Minibinder variants against a Nostocales beta-lactamase hydrolase-family protein

Target sequence: MIDNVLPINIVRKINQDLAISGQITPDQLQQLADDGYKSVLNLCFSDEPSFWQHEQEKSQLLGLSYINLPTKIANLTHPAANHIFQVIRELPKPLLIHCDNSKRSAAIVLLYISTKQGIAFEQVWQKTINLDLL

Starting binder sequence: MSELKDFKEMVEKMMKYAKEGKNEKAFDVAVEFAKKYKDDEDKLLVALMQFNAALEGDEKFAKKVIDYVEKNPNPTFEEIGDFMIKLKESQ

This is the structural model for those sequences.
Amino acid sequence: MIDNVLPINIVRKINQDLAISGQITPDQLQQLADDGYKSVLNLCFSDEPSFWQHEQEKSQLLGLSYINLPTKIANLTHPAANHIFQVIRELPKPLLIHCDNSKRSAAIVLLYISTKQGIAFEQVWQKTINLDLL
Amino acid sequence: MSELKDFKEMVEKMMKYAKEGKNEKAFDVAVEFAKKYKDDEDKLLVALMQFNAALEGDEKFAKKVIDYVEKNPNPTFEEIGDFMIKLKESQ
Repeated sequence: MIDNVLPINIVRKINQDLAISGQITPDQLQQLADDGYKSVLNLCFSDEPSFWQHEQEKSQLLGLSYINLPTKIANLTHPAANHIFQVIRELPKPLLIHCDNSKRSAAIVLLYISTKQGIAFEQVWQKTINLDLL
Repeated sequence: MSELKDFKEMVEKMMKYAKEGKNEKAFDVAVEFAKKYKDDEDKLLVALMQFNAALEGDEKFAKKVIDYVEKNPNPTFEEIGDFMIKLKESQ
């Protein structure tokens, strides 16, 4: 029952445009806005235990663009991935991409930066799935 | 200790392959590291950050990360990740 005592919702910057995390708290969202972040992409399904029902409203009050795109990596098709990638390209930066524990967000960023650099989506996706929860 | 050696080798291989235009091989290096350490979120994060740096051709970033790891006795991967984040923010 006692989980790992390490911080579980660390926001981690991957590059100048993108950061990833697990589910953030209201205080963390405020800090992101204060730090100059412009948008949030939430990959969680609304029935996930950690899902914060008021995150969209709070984001909007803070002046952040917010999109929820529920995502499951295991059955992600290339067209669905391309839609997510288009949303990532269009959202103002810096952008936080988050899920429940950061792994799904890390996988999406891995797919995004790889395909942007010309690596075939099927190759990247197959190997990402074989990591079994990056 | 061996995980720090694995990390340094990953950084060097990724940068070499990316510089040669072999982005698929740089990606394979990242996957190999991630498979070995799949339950360690700190290691997976630093691998993702380094892979991003490799694809951007950021050799100075890679050298500073290696210098940090070699200069600090027994750094944790949380500390390495924090350093990498601060380094990106200073760019």

The site combines a largely hydrophobic helical face of the target, including Ala106, Val109, Leu110, Ile113 and Leu131, with a strand running through Arg12, Lys13, Ile14 and Asn15. The 91-residue binder meets it mainly with helices 2 and 3, while helix 5 lies by the strand. Nothing here is measured in a lab: every structure and every effect comes from computational prediction.

1. The first mutant combines L48Y and I85K. Binder Leu48, in helix 3, sits among target Ile14, Ala106, Val109 and Leu110, and Ile85, in helix 5, rests on target Arg12. The pair is predicted to impair binding severely, and the starting design stays. No reliable placement emerges; tyrosine may crowd the hydrophobic pocket, or lysine may repel the arginine.

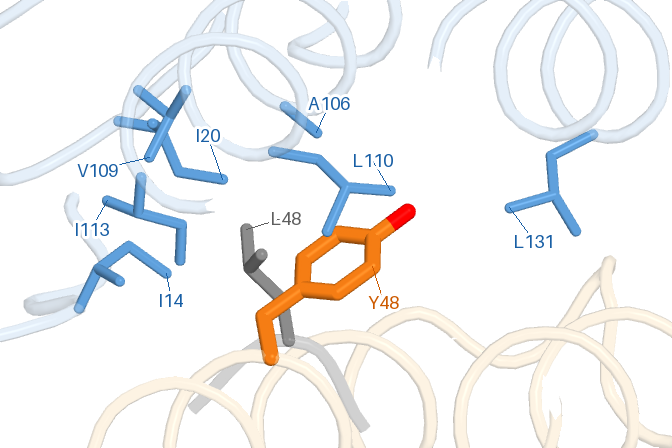
L48Y near target Ile14, Ala106, Val109 and Leu110, with the old side chain gray, the new one orange and target residues blue. Only one of the repeated predictions is pictured each time, with dashes for its possible hydrogen bonds; a bond that most other predictions lack is treated as absent in the text.

2. N23D changes a helix 2 residue lying against target Ile119, and Q91R changes the binder's last residue, which grazes target Gln16. The calculation strongly disfavors this mutant. Its position on the target is uncertain, so no contacts show which change of charge is responsible.

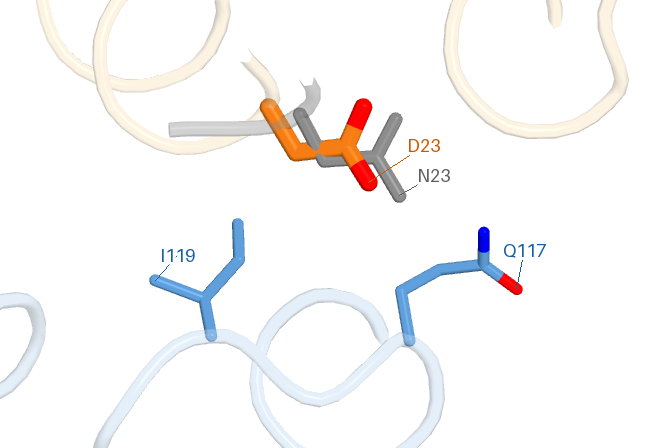
N23D beside target Gln117 and Ile119.

3. K35M replaces a helix 2 lysine that leans on target Leu131. Predicted binding is essentially unchanged, and the edit is not kept. Methionine meets the same leucine, while binder Leu55 parts from target Ile113. The hydrocarbon stretch of lysine probably already supplies what this contact needs.

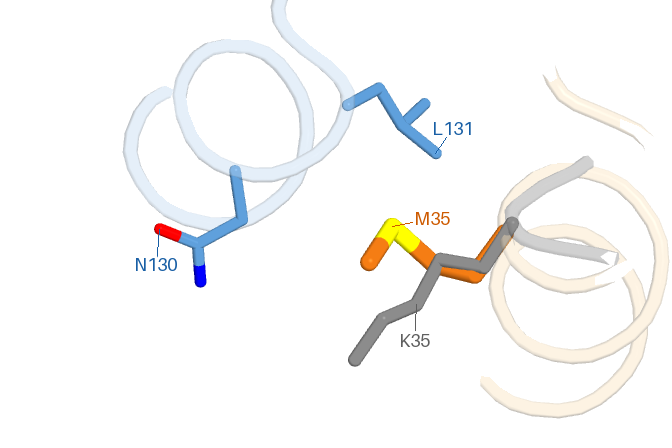
K35M with target Asn130 and Leu131.

4. L55H puts histidine in helix 3, where leucine touches target Ile113 and Gln117. The edit is expected to reduce affinity and is dropped. Histidine keeps both neighbors and hydrogen bonds to Gln117, and helix 2 gains contacts too. These gains do not explain the result, though partly burying a polar ring may carry a cost.

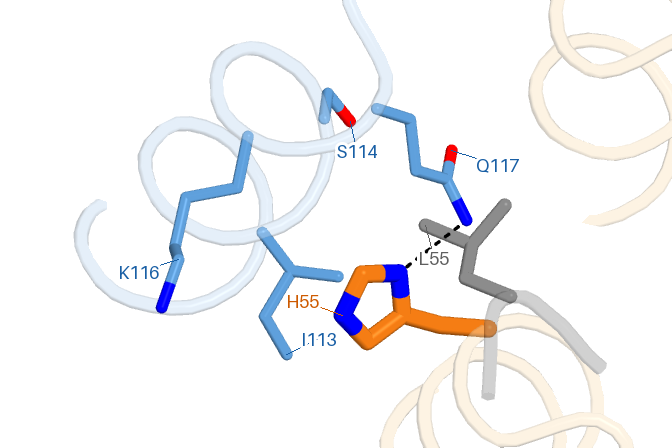
L55H near target Ile113 and Gln117.

5. L44D alters a helix 3 leucine resting on target Leu134, and K88I a helix 5 lysine that only brushes target Ile14. Predicted binding is greatly improved, and this becomes the best design so far. Asp44 makes marginal contact with target Leu133, whereas Ile88 lies along target Lys13, Ile14, Asn15 and Gln16. Among other shifts, binder Glu89 reaches target Lys13 and binder Asn23 bonds to the backbone of target Gln117. The fit of Ile88 against the strand is a plausible cause, but the edits are not tested separately.

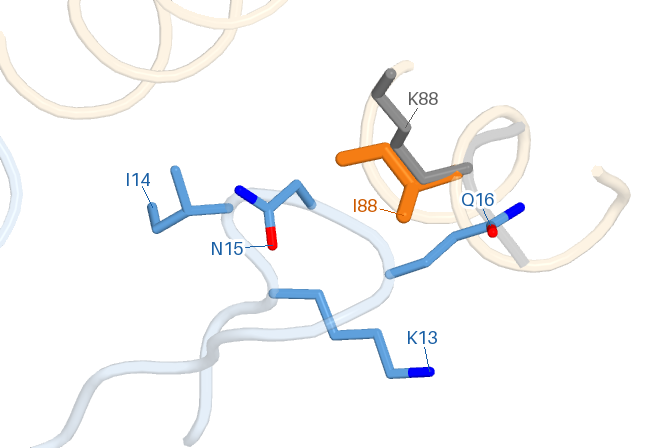
K88I alongside target Lys13, Ile14, Asn15 and Gln16.

6. Next come N52W and E89S. Binder Asn52, in helix 3, contacts target Ile14 and hydrogen bonds to Asn15; Glu89, in helix 5, touches target Lys13. The combination is computed to be highly unfavorable, with no dependable bound arrangement. Tryptophan may be too large for this spot and unable to copy the amide's bonding, although shortening residue 89 could contribute.

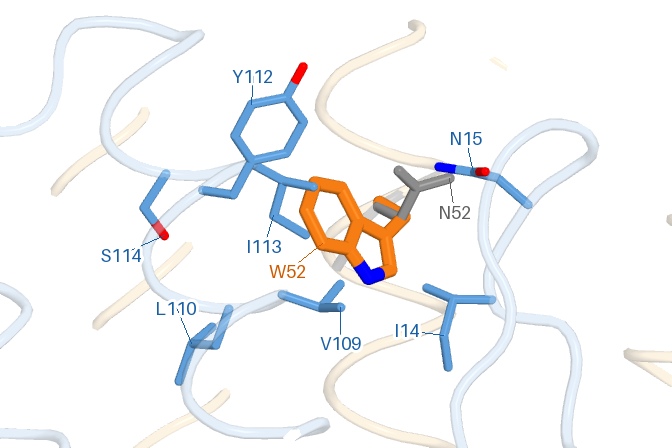
N52W laid onto the earlier design's pose, near target Ile14, Asn15 and Ile113.

7. D44I and F51Y both fall in helix 3, where Asp44 skims target Leu133 and Phe51 covers target Leu110 and Ile113. The mutant is predicted to improve binding, and both edits are carried forward. Ile44 settles against Leu133, while Tyr51 keeps the ring contacts and adds a hydrogen bond to target Ser114. Binder Val31 loses target Lys127. Either the better hydrophobic match or the well-placed hydroxyl could account for the gain.

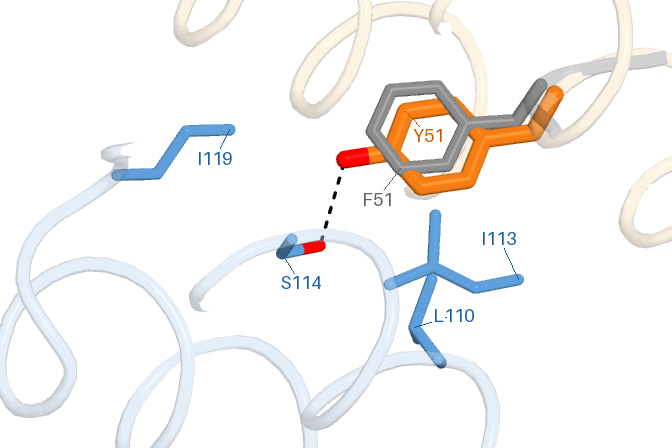
F51Y with target Leu110, Ile113 and Ser114.

8. E24R and L48R each introduce arginine. Binder Glu24, in helix 2, touches target Ile119 and hydrogen bonds to Gln123, and Leu48 fills its pocket between the target's strand and helix. Predicted binding is sharply reduced, and the binder cannot be placed with confidence. Burying a charge at position 48 is a likely penalty, though the charge reversal at 24 may add to it.

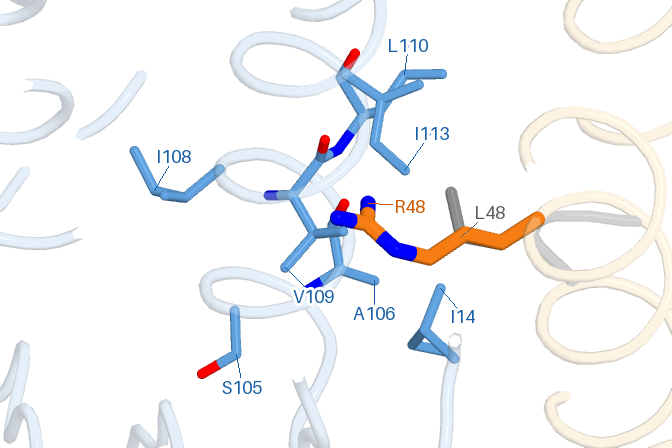
L48R laid onto the earlier design's pose, among target Ile14, Ala106, Val109 and Leu110.

9. I85G removes a helix 5 side chain that by now only grazes target Arg12 and Lys13. The edit is favored by the calculation and joins the best design so far. Glycine has no lasting target contact, but binder Met49 reaches target Arg12, Asn52 bonds to the backbone of target Ile14, and Glu24 leans on target Gln123. The salt bridge from binder Asp42 to Arg12 is lost, as is the bond from Asn23 to target Gln117. Removing bulk may let the strand seat more closely against the binder.

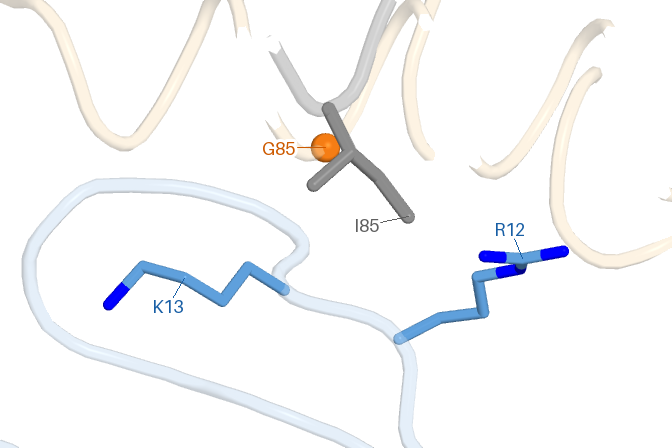
I85G beside target Arg12 and Lys13.

10. I44M lengthens a helix 3 residue that now has only slight contact with target Ala106. Predicted binding stays about the same, so Ile44 remains. Methionine reaches target Ser102, Lys103, Ala106 and Leu133, which suggests that extra contact here is worth little.

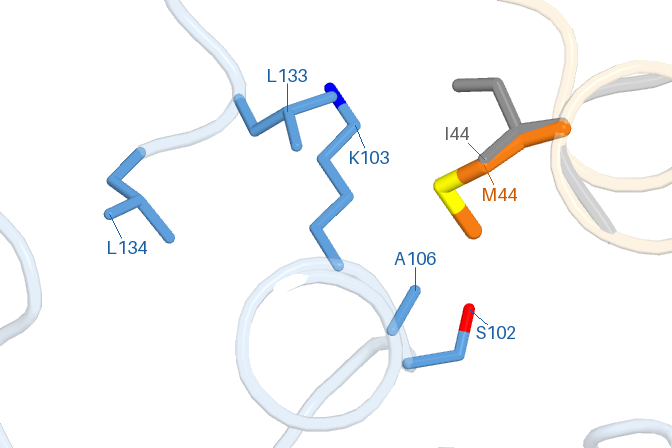
I44M among target Ser102, Lys103, Ala106 and Leu133.

11. E56K reverses a helix 3 charge on the fringe of target Asn15 and Gln117. With it, I88F replaces the isoleucine that lies along target Lys13 to Asn15 and makes a backbone hydrogen bond with Gln16. The mutant is expected to reduce affinity greatly. Lys56 holds no stable contact, Phe88 stays on the strand without the Gln16 bond, and binder Asn52 loses target Ile113. The ring may be too bulky, or the added positive charge may be at fault.

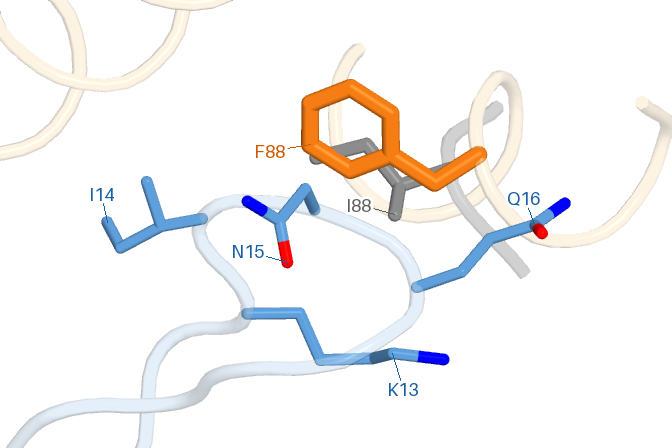
I88F with target Lys13, Ile14, Asn15 and Gln16.

12. E24L and M49Y change binder Glu24, which contacts target Ile119 and Gln123, and Met49 in helix 3, which spans target Arg12 and Ile14. The pair is computed to be unfavorable. Leu24 retains only Gln123 and Tyr49 only Ile14, and binder Glu41 loses its hydrogen bond to target Ser102. The flexible original side chains seem to follow this surface better.

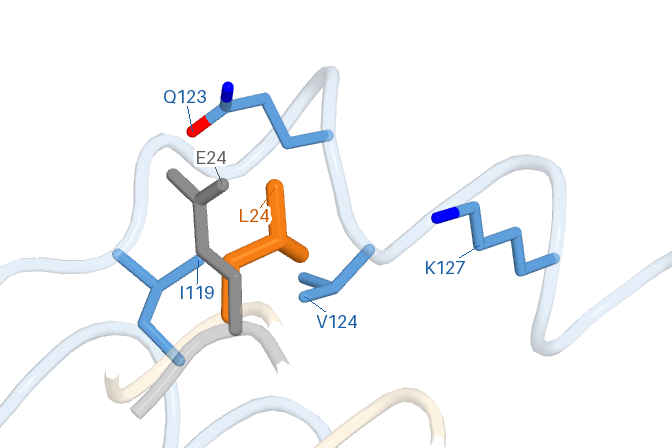
E24L near target Ile119 and Gln123.

13. V31A trims a helix 2 residue touching target Leu131, and L48Y enlarges the leucine enclosed by target Ile14, Ala106, Val109 and Leu110. This mutant is heavily disfavored by the calculation. Ala31 still meets Leu131, though binder Ala34 no longer does. Tyr48 trades Ile14 and Val109 for target Leu133, and binder Ile88 also loses Ile14. The ring apparently fits the pocket poorly, but the smaller residue 31 may share the blame.

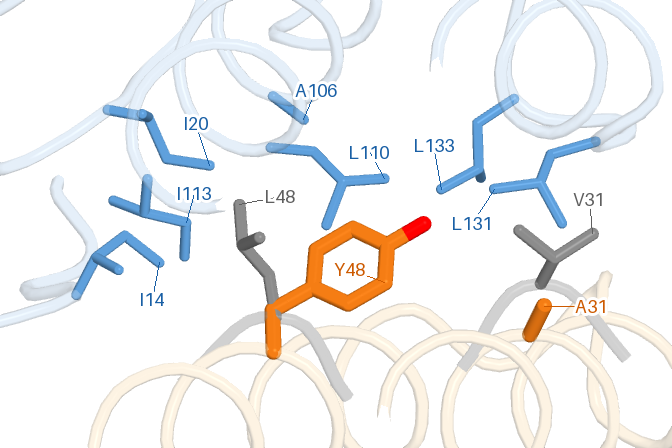
L48Y and V31A with target Ile14, Ala106, Leu110, Leu131 and Leu133.

14. F27G and A34E both lie in helix 2, where Phe27 nestles among target Leu110, Val124 and Lys127 and Ala34 faces target Leu131. Together they are predicted to impair binding badly, and no trustworthy complex results. Glycine removes a broad hydrophobic surface and may loosen the helix, while glutamate sets a charge beside a leucine; either could be enough.

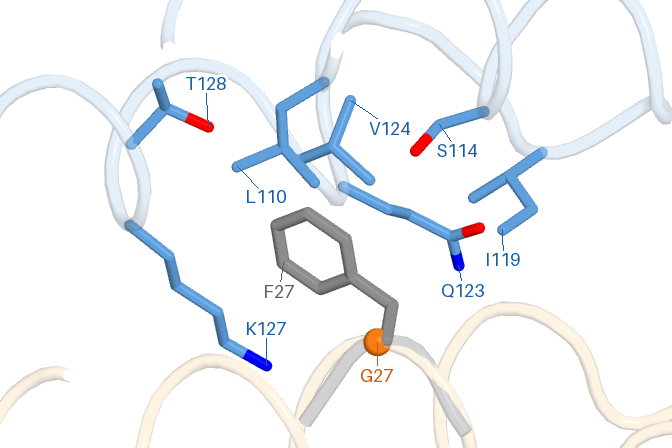
F27G laid onto the earlier design's pose, near target Leu110, Val124 and Lys127.

15. Y51H replaces the binder tyrosine that covers target Leu110 and Ile113 and bonds to Ser114, while I88K returns lysine to the position along target Lys13 to Gln16. Predicted binding is much reduced. His51 keeps the hydrophobic neighbors without the Ser114 bond, and Lys88 scarcely reaches the strand. Binder Met49 also leaves target Arg12 and Ile14. A new salt bridge from binder Lys38 to target Asp132 appears not to offset these losses.

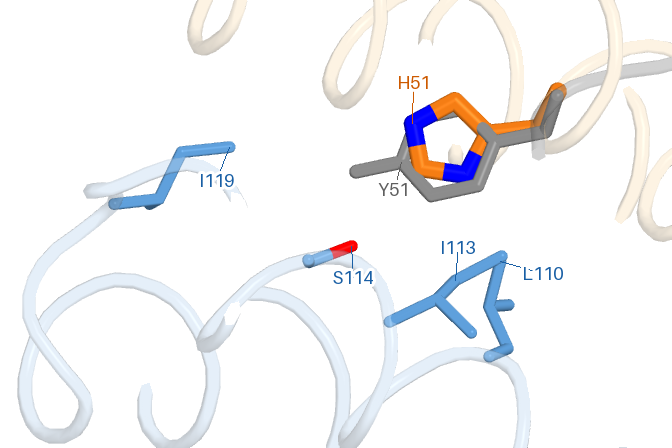
Y51H beside target Leu110, Ile113 and Ser114.

16. D82P changes a helix 5 aspartate that forms a salt bridge with target Arg12, and Q91H changes the terminal residue, which now has a backbone hydrogen bond with target Gln16. The mutant is expected to reduce affinity. His91 preserves that bond, but Pro82 has no sustained contact, and binder Met49 and Glu78 both lose Arg12. The missing charge or a proline-distorted helix is a likely cause, although the edit is not isolated.

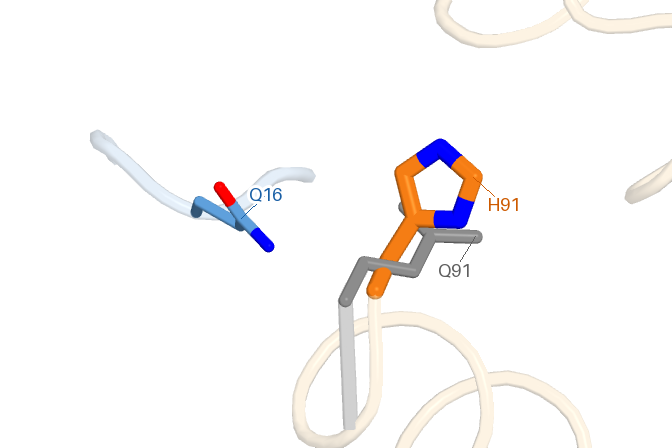
Q91H next to target Gln16.

17. L48Y is paired with I88L, changing the binder's pocket leucine and its strand-facing isoleucine, both of which touch target Ile14. The result is computed to be very unfavorable. Tyr48 retains just target Ala106 and Leu110, and Leu88 keeps target Lys13, Asn15 and the Gln16 bond. Neither reaches Ile14, and binder Asn52 loses its bond to that residue's backbone, so a looser hold on the strand is a plausible reason.

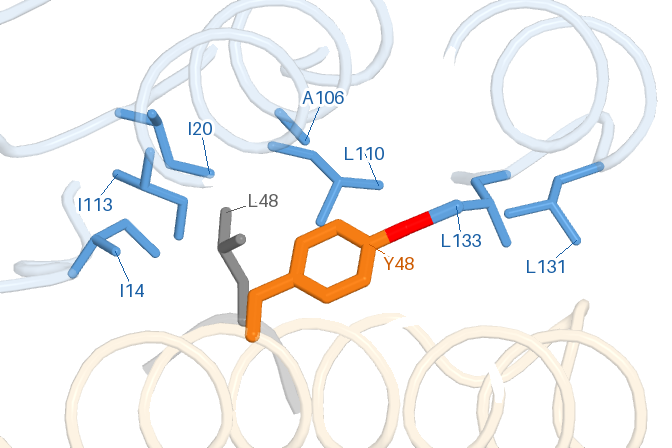
L48Y among target Ile14, Ala106 and Leu110.

18. Y51F removes the binder hydroxyl that bonds to target Ser114. N52A removes the neighboring amide, which bonds to target Asn15 and the Ile14 backbone and touches Ile113. The calculation strongly disfavors the pair. Phe51 still covers target Leu110 and Ile113, but Ala52 makes only glancing contact, and binder Met49 loses Ile14. The missing hydrogen bonds probably explain the drop, with each edit's share unknown.

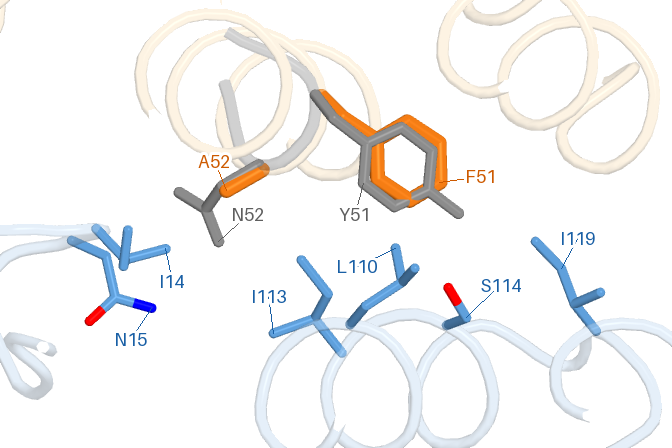
Y51F and N52A with target Ile14, Asn15, Ile113 and Ser114.

The best design overall is mutant 9, which differs from the start by L44I, F51Y, I85G and K88I. Its predicted binding is greatly improved over the starting design, and its interface is modelled with confidence.

Final binder sequence: MSELKDFKEMVEKMMKYAKEGKNEKAFDVAVEFAKKYKDDEDKILVALMQYNAALEGDEKFAKKVIDYVEKNPNPTFEEIGDFMGKLIESQ

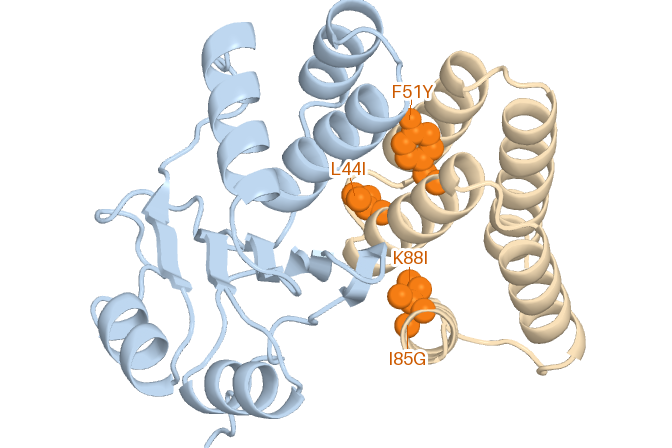
The whole final complex, with the target pale blue, the binder pale orange and side chains that differ from the start as orange spheres.

On the target's helical face, the predictions favor hydrophobic side chains of matched size. Binder Leu48 fills the pocket formed by target Ile14, Ala106, Val109 and Leu110. Binder Phe27 covers target Leu110 and Val124, and Tyr51 combines ring contact with a hydrogen bond to target Ser114. Binder positions 35 and 44 look more tolerant, since methionine changes little at either.

Along the target's strand, the predictions favor a close approach: a small hydrogen-bonding amide at binder position 52, flexible Met49, branched Ile88, acidic Asp82 opposite target Arg12, and glycine at 85. Only the glycine's benefit is shown by a single edit; the other preferences are inferred from paired edits and their contacts. On that evidence, the predictions argue against tyrosine or arginine at 48, against a much larger or smaller residue at 52, and against replacing Ile88, stripping the ring from 27 or putting proline at 82. Histidine at 55 is disfavored on its own, even though it adds a hydrogen bond.